# A minibinder interface on bacterial ribose-5-phosphate isomerase

Target, ribose-5-phosphate isomerase: MKIYIGADHKGYNLKEEIKQWLISNNHQVEDCGASELTPMDDYVDYAKNVGNKVSEEKARLAEDSSQNEVGEPRRGSRGIVICGSGAGVDITANKINGIRACLGFNIEQVKAARADDDVNVLALSSDFTIFDDAKLLIDAFLKTPFDPTDNHVRRIEKIKSLES

Starting minibinder, 63 residues: GLTTPEERRDFAISSAVTIEEIEQLTRMLAELGPGEPEVRRFLEDESAEAIARLDRLLARAAA

Computed backbone of the complex, before any changes:
Amino acid sequence: MKIYIGADHKGYNLKEEIKQWLISNNHQVEDCGASELTPMDDYVDYAKNVGNKVSEEKARLAEDSSQNEVGEPRRGSRGIVICGSGAGVDITANKINGIRACLGFNIEQVKAARADDDVNVLALSSDFTIFDDAKLLIDAFLKTPFDPTDNHVRRIEKIKSLES
Amino acid sequence: GLTTPEERRDFAISSAVTIEEIEQLTRMLAELGPGEPEVRRFLEDESAEAIARLDRLLARAAA
């Protein structure tokens, strides 16, 4: 699975730890910035980059309509965005069409966001999330499938209707 | 302590990342001009936090 990751100065150390950990677990990771610690940078720029990459990949797969060799739907990409509180990157990502971002704080909450709402971007707070906890949240985010019941699908379609 | 392969890998990741951050902060402080007091404060605060984090990592590894 392809993973796009981004963080401002407050999330930079955690982003680097997560990036190396994901690579060590054989994930493809693209760093959308900052590539180096940049004092006083703006989280909006990096959350936008991540959201755009995830949204572009989702749109490309929808046009393709293809499935893998065994008839399973192609898996889309995921985004991880980090700032101090996590709120700013979460808000920013949700402004991008096709993105459903969740601020992850609890493993069961992240599982529910995946299963119920098909969340494709995980926001993390560097102020409240250490690397050990981030790994558990990300594992839940990457491994929990969407549950496409009629009510979940209907709610997602209503969310999409708000996009511009 | 570092009793599992996963714990050893995680320590290696976190310590390397934190050491590299301390090196970056040290270079930025050395290159910072006198007209940037808010940036200097930020870099000094981040350096202290990174050093404290490294100390905690080393203490955990020694336990």
């Amino acid at each position: 699975m392809k993973i796009y990751i981004g963080a401002d100065h407050k999330g930079y150390n955690l982003k680097e730890e997560i990036k190396q950990w994901l690579i060590s677990n054989n994930h493809q990771v693209e760093d959308c910035g900052a590539s180096e610690l940049t004092p006083m940078d703006d989280y909006v720029d990096y959350a936008k980059n991540v959201g755009n990459k995830v949204s572009e990949e989702k749109a490309r797969l929808a046009e393709d309509s293809s499935q893998n060799e065994v008839g399973e739907p192609r898996r889309g990409s995921r985004g991880i965005v980090i700032c101090g509180s996590g709120a700013g990157v979460d808000i920013t990502a949700n402004k991008i069409n096709g993105i459903r971002a969740c601020l992850g704080f609890n493993i069961e909450q992240v599982k529910a966001a995946r299963a119920d709402d098909d969340v494709n971007v995980l926001a993390l707070s560097s102020d409240f999330t250490i690397f050990d906890d981030a790994k558990l949240l990300i594992d839940a985010f990457l491994k929990t499938p969407f549950d496409p019941t009629d009510n979940h699908v209907r709610r997602i379609e209503k969310i999409k209707s708000l996009e511009s | 302590g570092l009793t599992t392969p996963e714990e050893r890998r995680d320590f290696a990741i976190s310590s390397a990342v934190t050491i590299e951050e301390i090196e970056q902060l040290t270079r930025m402080l050395a290159e910072l001009g006198p007209g940037e007091p808010e940036v200097r404060r930020f870099l000094e605060d981040e350096s202290a936090e990174a050093i404290a984090r490294l100390d905690r990592l080393l203490a955990r590894a020694a336990a």

The site has a helical face, which includes target Asn13, Glu17, Trp21, Phe131, Asp132 and Lys135, and a loop running from target Glu36 to Met40. In the starting design, binder helix 1 crosses the helical face and reaches target Leu37 in the loop. Binder helix 2 meets target His9, Asn13, Pro39 and Asp132.

All structures and effects on binding described here are computed rather than measured. Each mutant is made from the incumbent, the best design so far, and compared with it. Mutations are always in the binder, and target residues are labelled as such.

## The loop and its neighbors

Phe42Leu is predicted to be neutral. On helix 2, Phe42 rests against target His9 and Pro39. Leucine keeps those contacts and adds target Met40, while the neighboring Leu43 settles against target Pro39. A smaller hydrophobic side chain apparently can stand in for the ring, but without an advantage, so the starting design remains the incumbent.

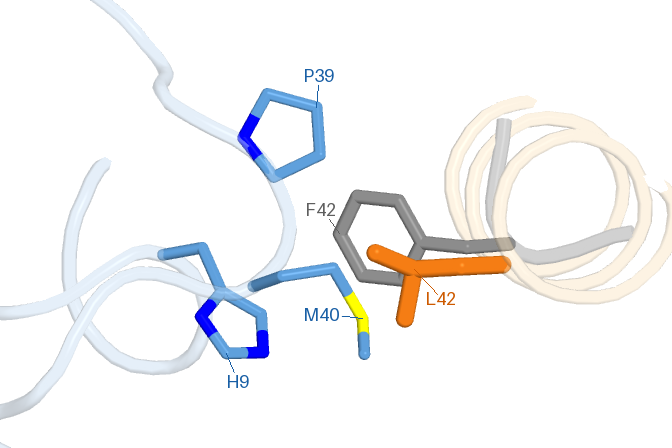
Phe42Leu beside target His9, Pro39 and Met40, with the old side chain in gray, the new one in orange and the target's residues in blue. These views use one predicted model apiece and draw its polar contacts as dashes; the text goes by what most predictions agree on, which may be fewer bonds.

Arg9His + Gln24Met is favored by the calculation and becomes the incumbent. On helix 1, Gln24 hydrogen-bonds to the backbone of target Leu37, whereas methionine lies against target Tyr12, Glu36 and Leu37. Binder position 9 only grazes the target before and after. Elsewhere, Glu6 gains a salt bridge to target Lys135, Met28 loses its packing on the loop, and Arg60 loses its bridge to target Asp132. Methionine's flexible, nonpolar chain plausibly suits this patch, though neither mutation is tested alone.

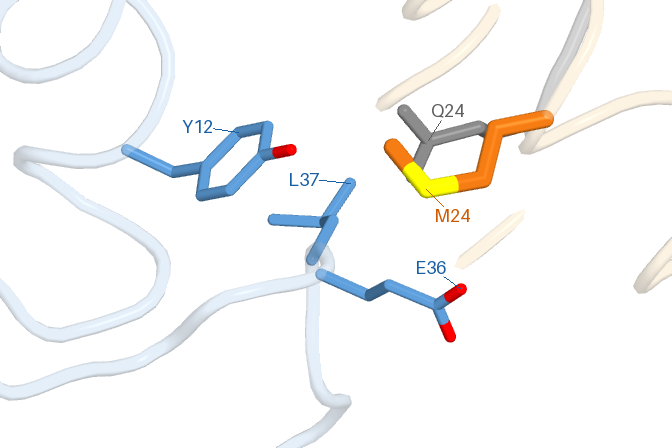
Gln24Met with target Tyr12, Glu36 and Leu37.

Met24Tyr + Met28Leu is predicted to be strongly deleterious and is dropped. Tyr24 restores a hydrogen bond to the backbone of target Leu37 and packs against that residue, but gives up target Tyr12 and Glu36. Leu28 loses Met28's faint contact with the loop. Val17 now reaches target Asn13 and the Arg60 salt bridge returns, without compensating. A rigid ring may be unable to follow the surface that methionine covers.

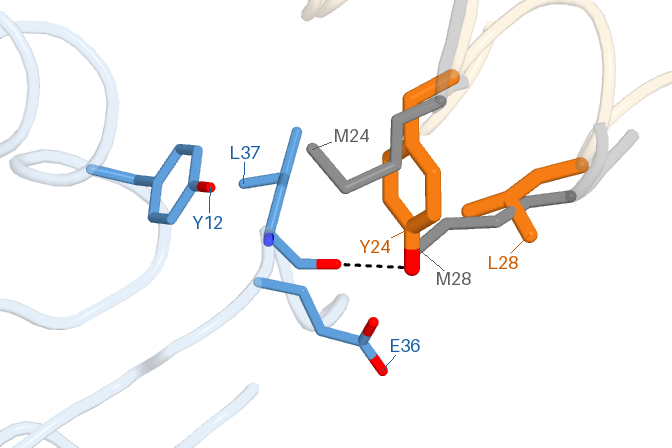
Met24Tyr + Met28Leu with target Tyr12, Glu36 and Leu37.

## The helical face and the span to the loop

Ile13Ala + Glu46Asp is strongly disfavored, and the incumbent stays. Ile13 on helix 1 sits among target Glu17, Gln20, Trp21 and Phe131, while Glu46 on helix 2 leans on target Leu37. The mutant cannot be placed reliably on the target. Removing hydrophobic bulk beside the aromatic rings is a likely cause, although the shorter Asp46 may contribute.

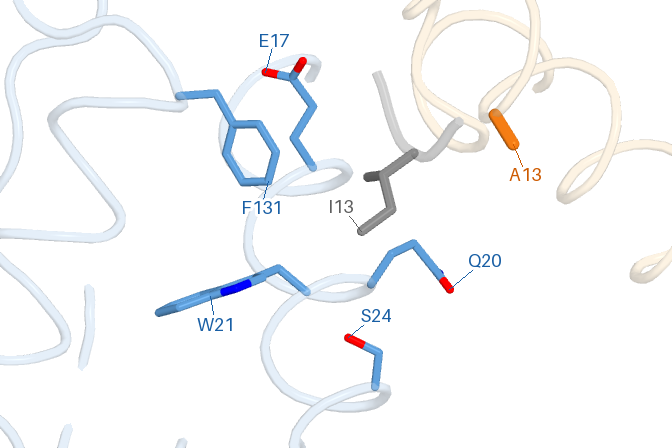
Ile13Ala, laid onto the earlier design's pose, with target Glu17, Gln20, Trp21, Ser24 and Phe131.

For Ser14Val + Arg53Met, the predicted effect is strongly deleterious, and neither is kept. In the incumbent, Ser14 hydrogen-bonds to target Glu17 and Arg53 lies against target Asn13. The mutant has no dependable pose to inspect. Valine lacks the hydroxyl for that bond, and methionine removes a positive charge near an acidic surface, so either could be responsible.

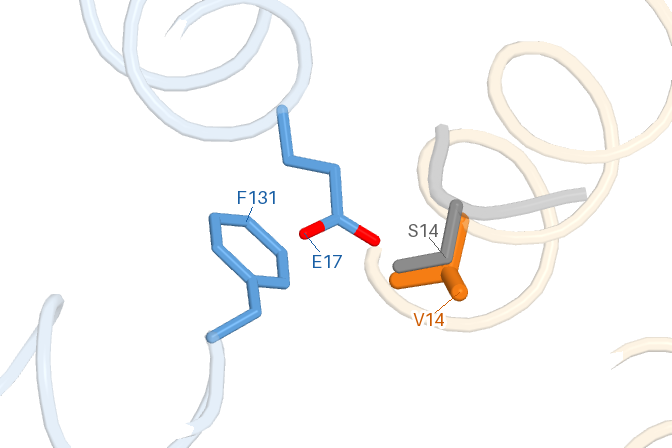
Ser14Val with target Glu17 and Phe131.

Asp10Ser + Met28Gln is predicted to be strongly beneficial and is carried forward. Asp10 forms a salt bridge with target Lys135 but sits close to the like charge of target Asp132. Serine hydrogen-bonds to the lysine and stays against target Phe131, presumably relieving the repulsion. At the other end of helix 1, Gln28 hydrogen-bonds to the backbone of target Leu37, a residue Met28 only brushes. Salt bridges also form from Arg27 to target Glu36 and from Arg60 to target Asp132. The gain cannot be divided between the two mutations.

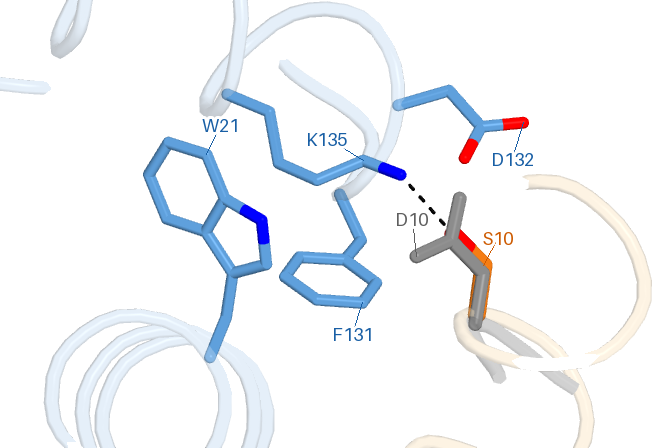
Asp10Ser with target Trp21, Phe131, Asp132 and Lys135.

Val17Ile + Leu43Ile is disfavored by the calculation and set aside. Ile17 meets target Glu16 and Glu17 just as valine does, so the extra carbon finds no new partner. Ile43 keeps only a trace of leucine's contact with target Pro39, and Glu46 comes off target Leu37. Looser packing of helix 2 against the loop may account for the decline.

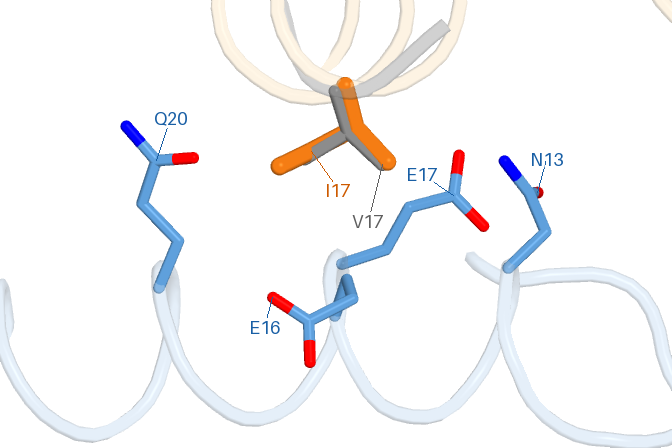
Val17Ile with target Asn13, Glu16, Glu17 and Gln20.

## Around target His9 and Asn13

His9Asn + Phe42Arg is strongly disfavored, leaving the incumbent in place. Binder His9 only skims target Trp21 and Ser24, whereas Phe42 lies against target His9 and Pro39. The calculation finds no trustworthy arrangement for this mutant. Putting a charge in place of the nonpolar ring seems the likelier cause, but it is not isolated.

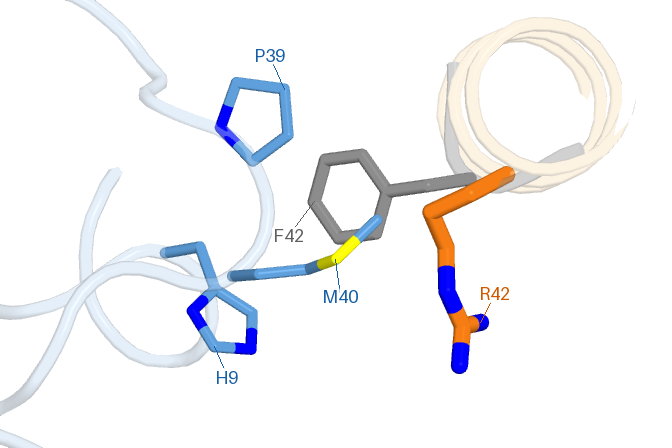
Phe42Arg, laid onto the earlier design's pose, with target His9, Pro39 and Met40.

With Glu21Gln + Phe42His, the prediction is deleterious, and the pair is discarded. Glu21 on helix 1 hydrogen-bonds to target Asn13, while glutamine makes only glancing contact with target Asn13 and Leu37. His42 retains target His9 and Pro39 and adds target Met40. The cost could lie in the lost bond, the more polar ring, or both.

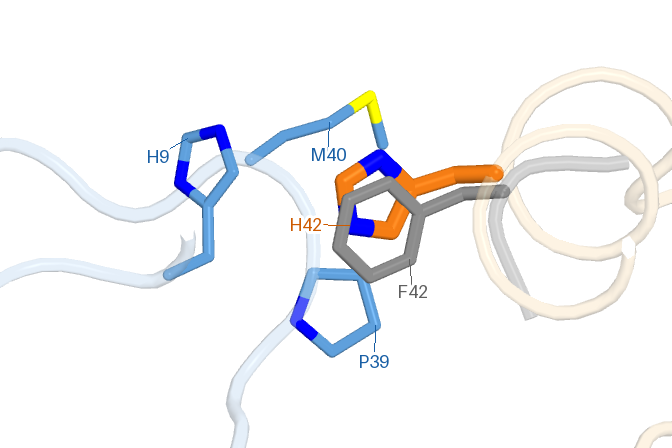
Phe42His with target His9, Pro39 and Met40.

Glu21Phe + Phe42Ser is predicted to be deleterious and is not adopted. Phe21 trades the hydrogen bond for packing against target Tyr12, Asn13 and Leu37, while the small Ser42 has no lasting contact. Met24 and Arg27 both lose target Glu36, and Glu46 loses target Leu37. Whatever the new ring offers appears insufficient to offset these losses along the loop.

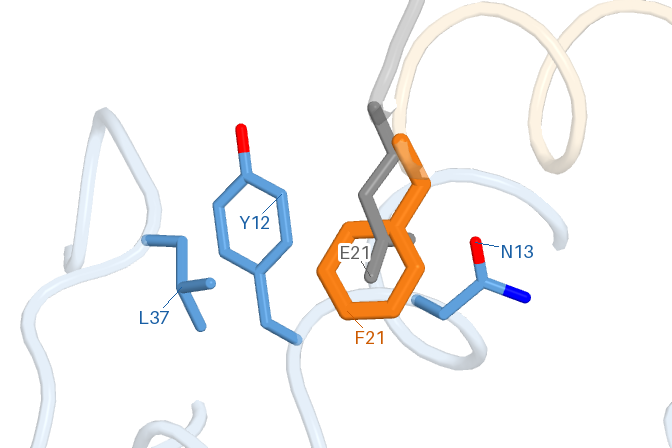
Glu21Phe with target Tyr12, Asn13 and Leu37.

## Around target Leu37 and Pro39

Leu25Phe is strongly disfavored by the calculation, so leucine stays. Leu25 on helix 1 sits against target Leu37, and with phenylalanine the complex is no longer modelled with confidence. Since both side chains are hydrophobic, this single mutation suggests a limit on size or shape.

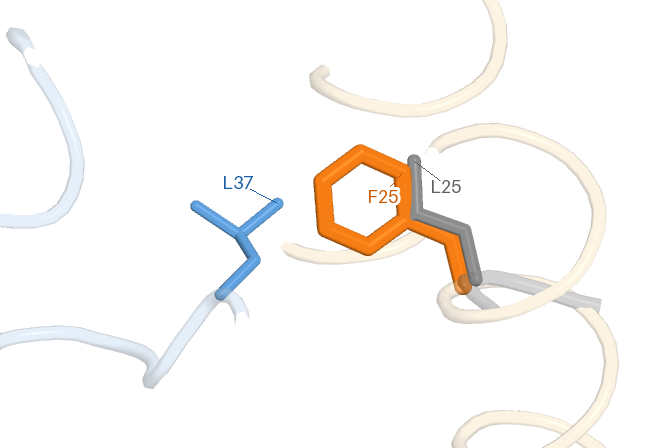
Leu25Phe, laid onto the earlier design's pose, with target Leu37.

Arg27Gln + Leu43Met is predicted to be strongly deleterious, and the incumbent holds. Glutamine cannot form Arg27's salt bridge with target Glu36, and methionine puts a more flexible chain where Leu43 meets target Pro39. The mutant's placement is too uncertain to show which change matters.

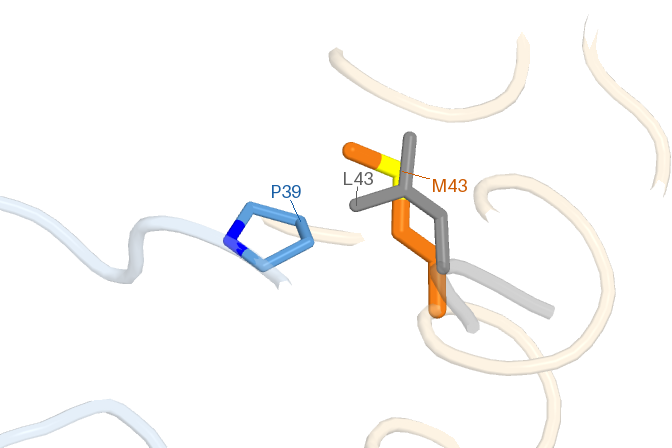
Leu43Met with target Pro39.

Leu43Tyr is predicted to be beneficial and becomes the incumbent. Tyrosine packs against target Pro39, as leucine does. Phe42 gains contact with target Thr38, while binder Val39 loses its packing on target Pro39. Aromatic rings often pair well with proline, which may explain the gain from this lone mutation.

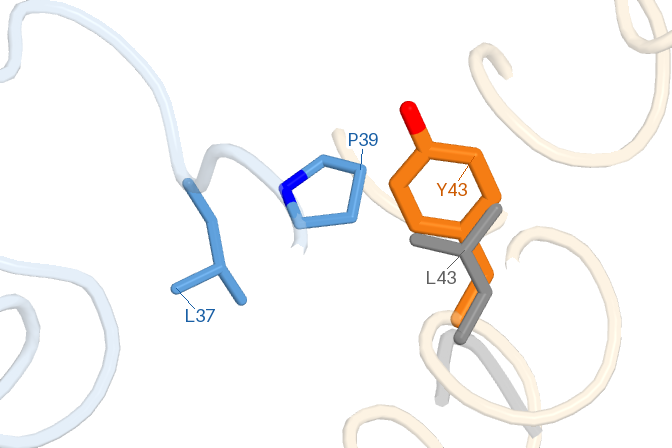
Leu43Tyr with target Leu37 and Pro39.

Phe42Tyr is strongly disfavored and is not kept. Phe42 now spans target His9, Leu37, Thr38 and Pro39, whereas tyrosine retains only target His9 and Pro39. The added hydroxyl may shift the ring away from the loop. A preference for a nonpolar side chain would fit all the variants here: leucine is neutral in the starting design, while every mutant with a polar or charged replacement is disfavored.

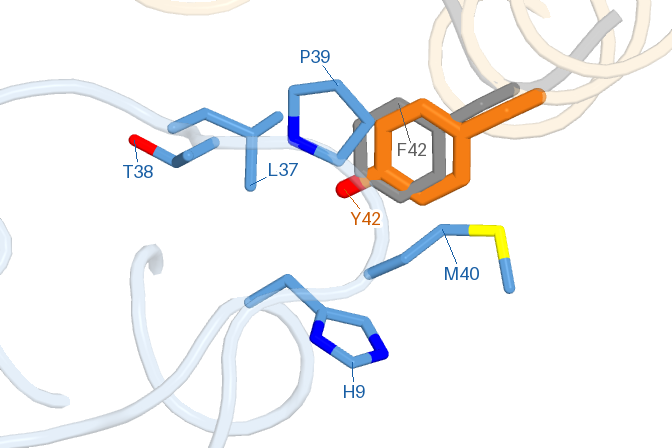
Phe42Tyr with target His9, Leu37, Thr38, Pro39 and Met40.

## Around target Gln20 and Met40

Thr3Arg + Ala16Ser is predicted to be neutral, so the incumbent is unchanged. Position 3, in the binder's N-terminal loop, has no stable contact with either side chain. Ser16 on helix 1 just reaches target Gln20, and Val17 gains packing there, apparently too little to matter.

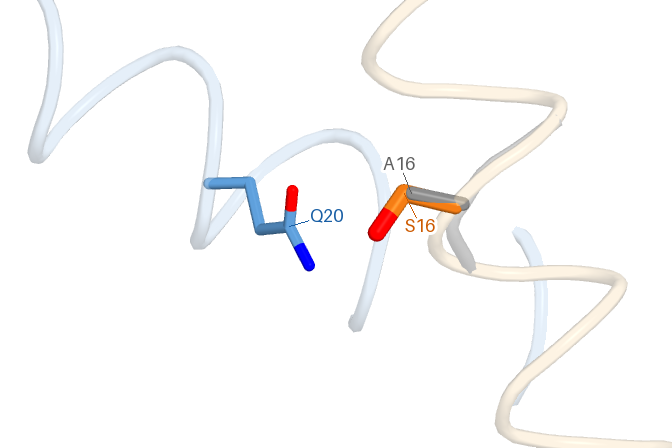
Ala16Ser with target Gln20.

Val39Lys + Arg60Lys is neither favored nor disfavored, and is not carried forward. On helix 2, Val39 grazes target Pro39 and Met40, and the longer lysine packs against the proline. Arg60 by now only brushes target Asp132, and lysine preserves both the charge and that light contact.

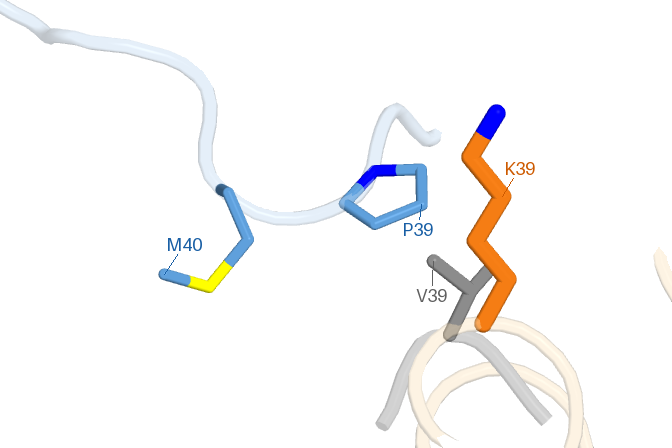
Val39Lys with target Pro39 and Met40.

For Thr3Arg + Val39Lys, the prediction is neutral and the incumbent stays. Arg3 finds no steady partner, and Lys39 again lies against target Pro39. With Phe42 and Tyr43 already on that proline, further contact may add little.

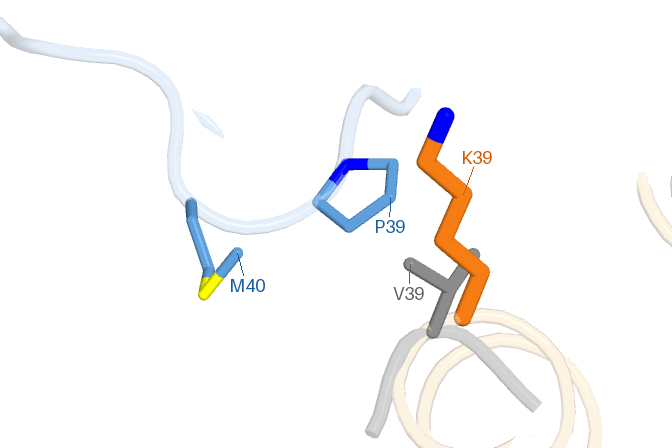
Val39Lys beside target Pro39 and Met40.

Ala16Ser + Asp55Glu comes out neutral in the calculation and is left behind. The light Ser16 contact and the Val17 packing on target Gln20 recur. Position 55 on helix 2 keeps its charge and still does not engage the target.

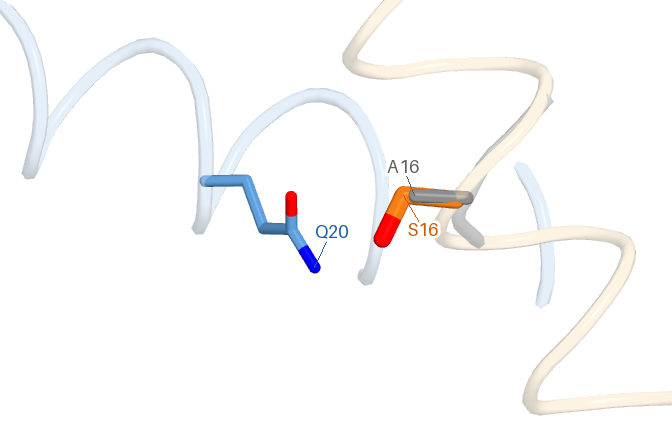
Ala16Ser beside target Gln20.

Ala16Ser + Val39Lys is predicted to be neutral, and the incumbent is retained. Ser16 and Val17 meet target Gln20 as in the earlier Ala16Ser mutants, and Lys39 meets target Pro39. Even in combination, these added contacts bring no computed advantage.

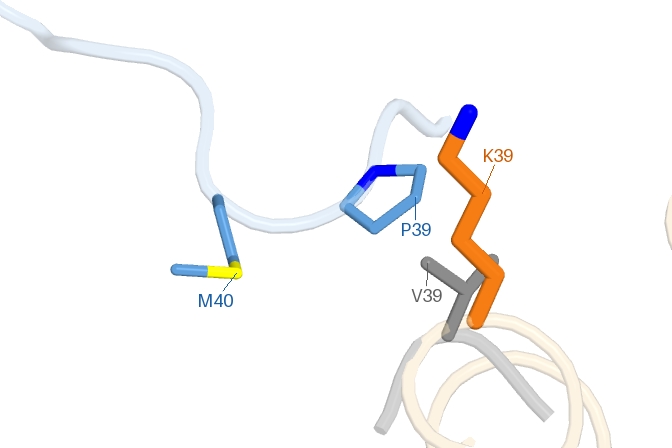
Val39Lys near target Pro39 and Met40.

## The whole interface

The best design carries Arg9His + Asp10Ser + Gln24Met + Met28Gln + Leu43Tyr. The calculation strongly favors it over the start, and its interface is predicted with confidence.

Final sequence: GLTTPEERHSFAISSAVTIEEIEMLTRQLAELGPGEPEVRRFYEDESAEAIARLDRLLARAAA

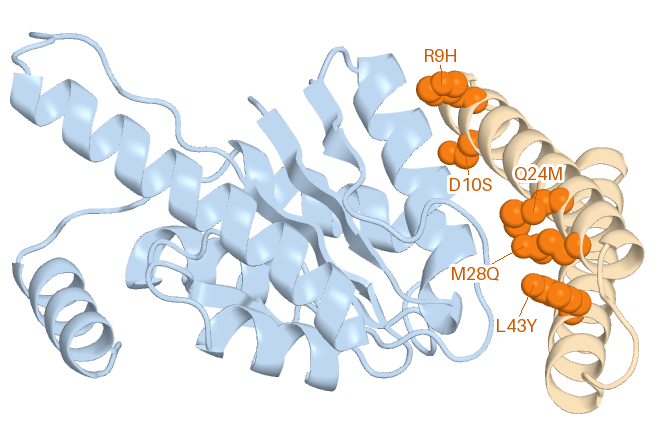
The final complex, with the target in pale blue, the binder in pale orange and the side chains that differ from the start as orange spheres.

On the helical face, the predictions favor a hydrophobic center with polar partners around it. Ile13 lies against target Trp21 and Phe131, and Val17 against target Glu16 and Glu17. Ser14 and Glu21 hydrogen-bond to target Glu17 and Asn13, respectively, and Arg53 also rests on that asparagine. A small, uncharged Ser10 joins Glu6 in engaging target Lys135 without putting an acid at position 10, beside target Asp132.

Along the loop, the predictions favor closely fitted packing: a flexible nonpolar Met24, an aliphatic Leu25, a nonpolar Phe42 and an aromatic Tyr43 against target Pro39. Glu46 leans on target Leu37, and the amide of Gln28 bonds to that residue's backbone.

The clearest things to avoid are phenylalanine at 25 and tyrosine at 42, each disfavored alone. Paired mutations argue less directly against shrinking Ile13, removing the hydrogen bonds at 14 and 21, placing tyrosine at 24, neutralizing Arg27, or using other polar side chains at 42. The substitutions tried at binder positions 3, 16, 39, 55 and 60 leave predicted binding about the same.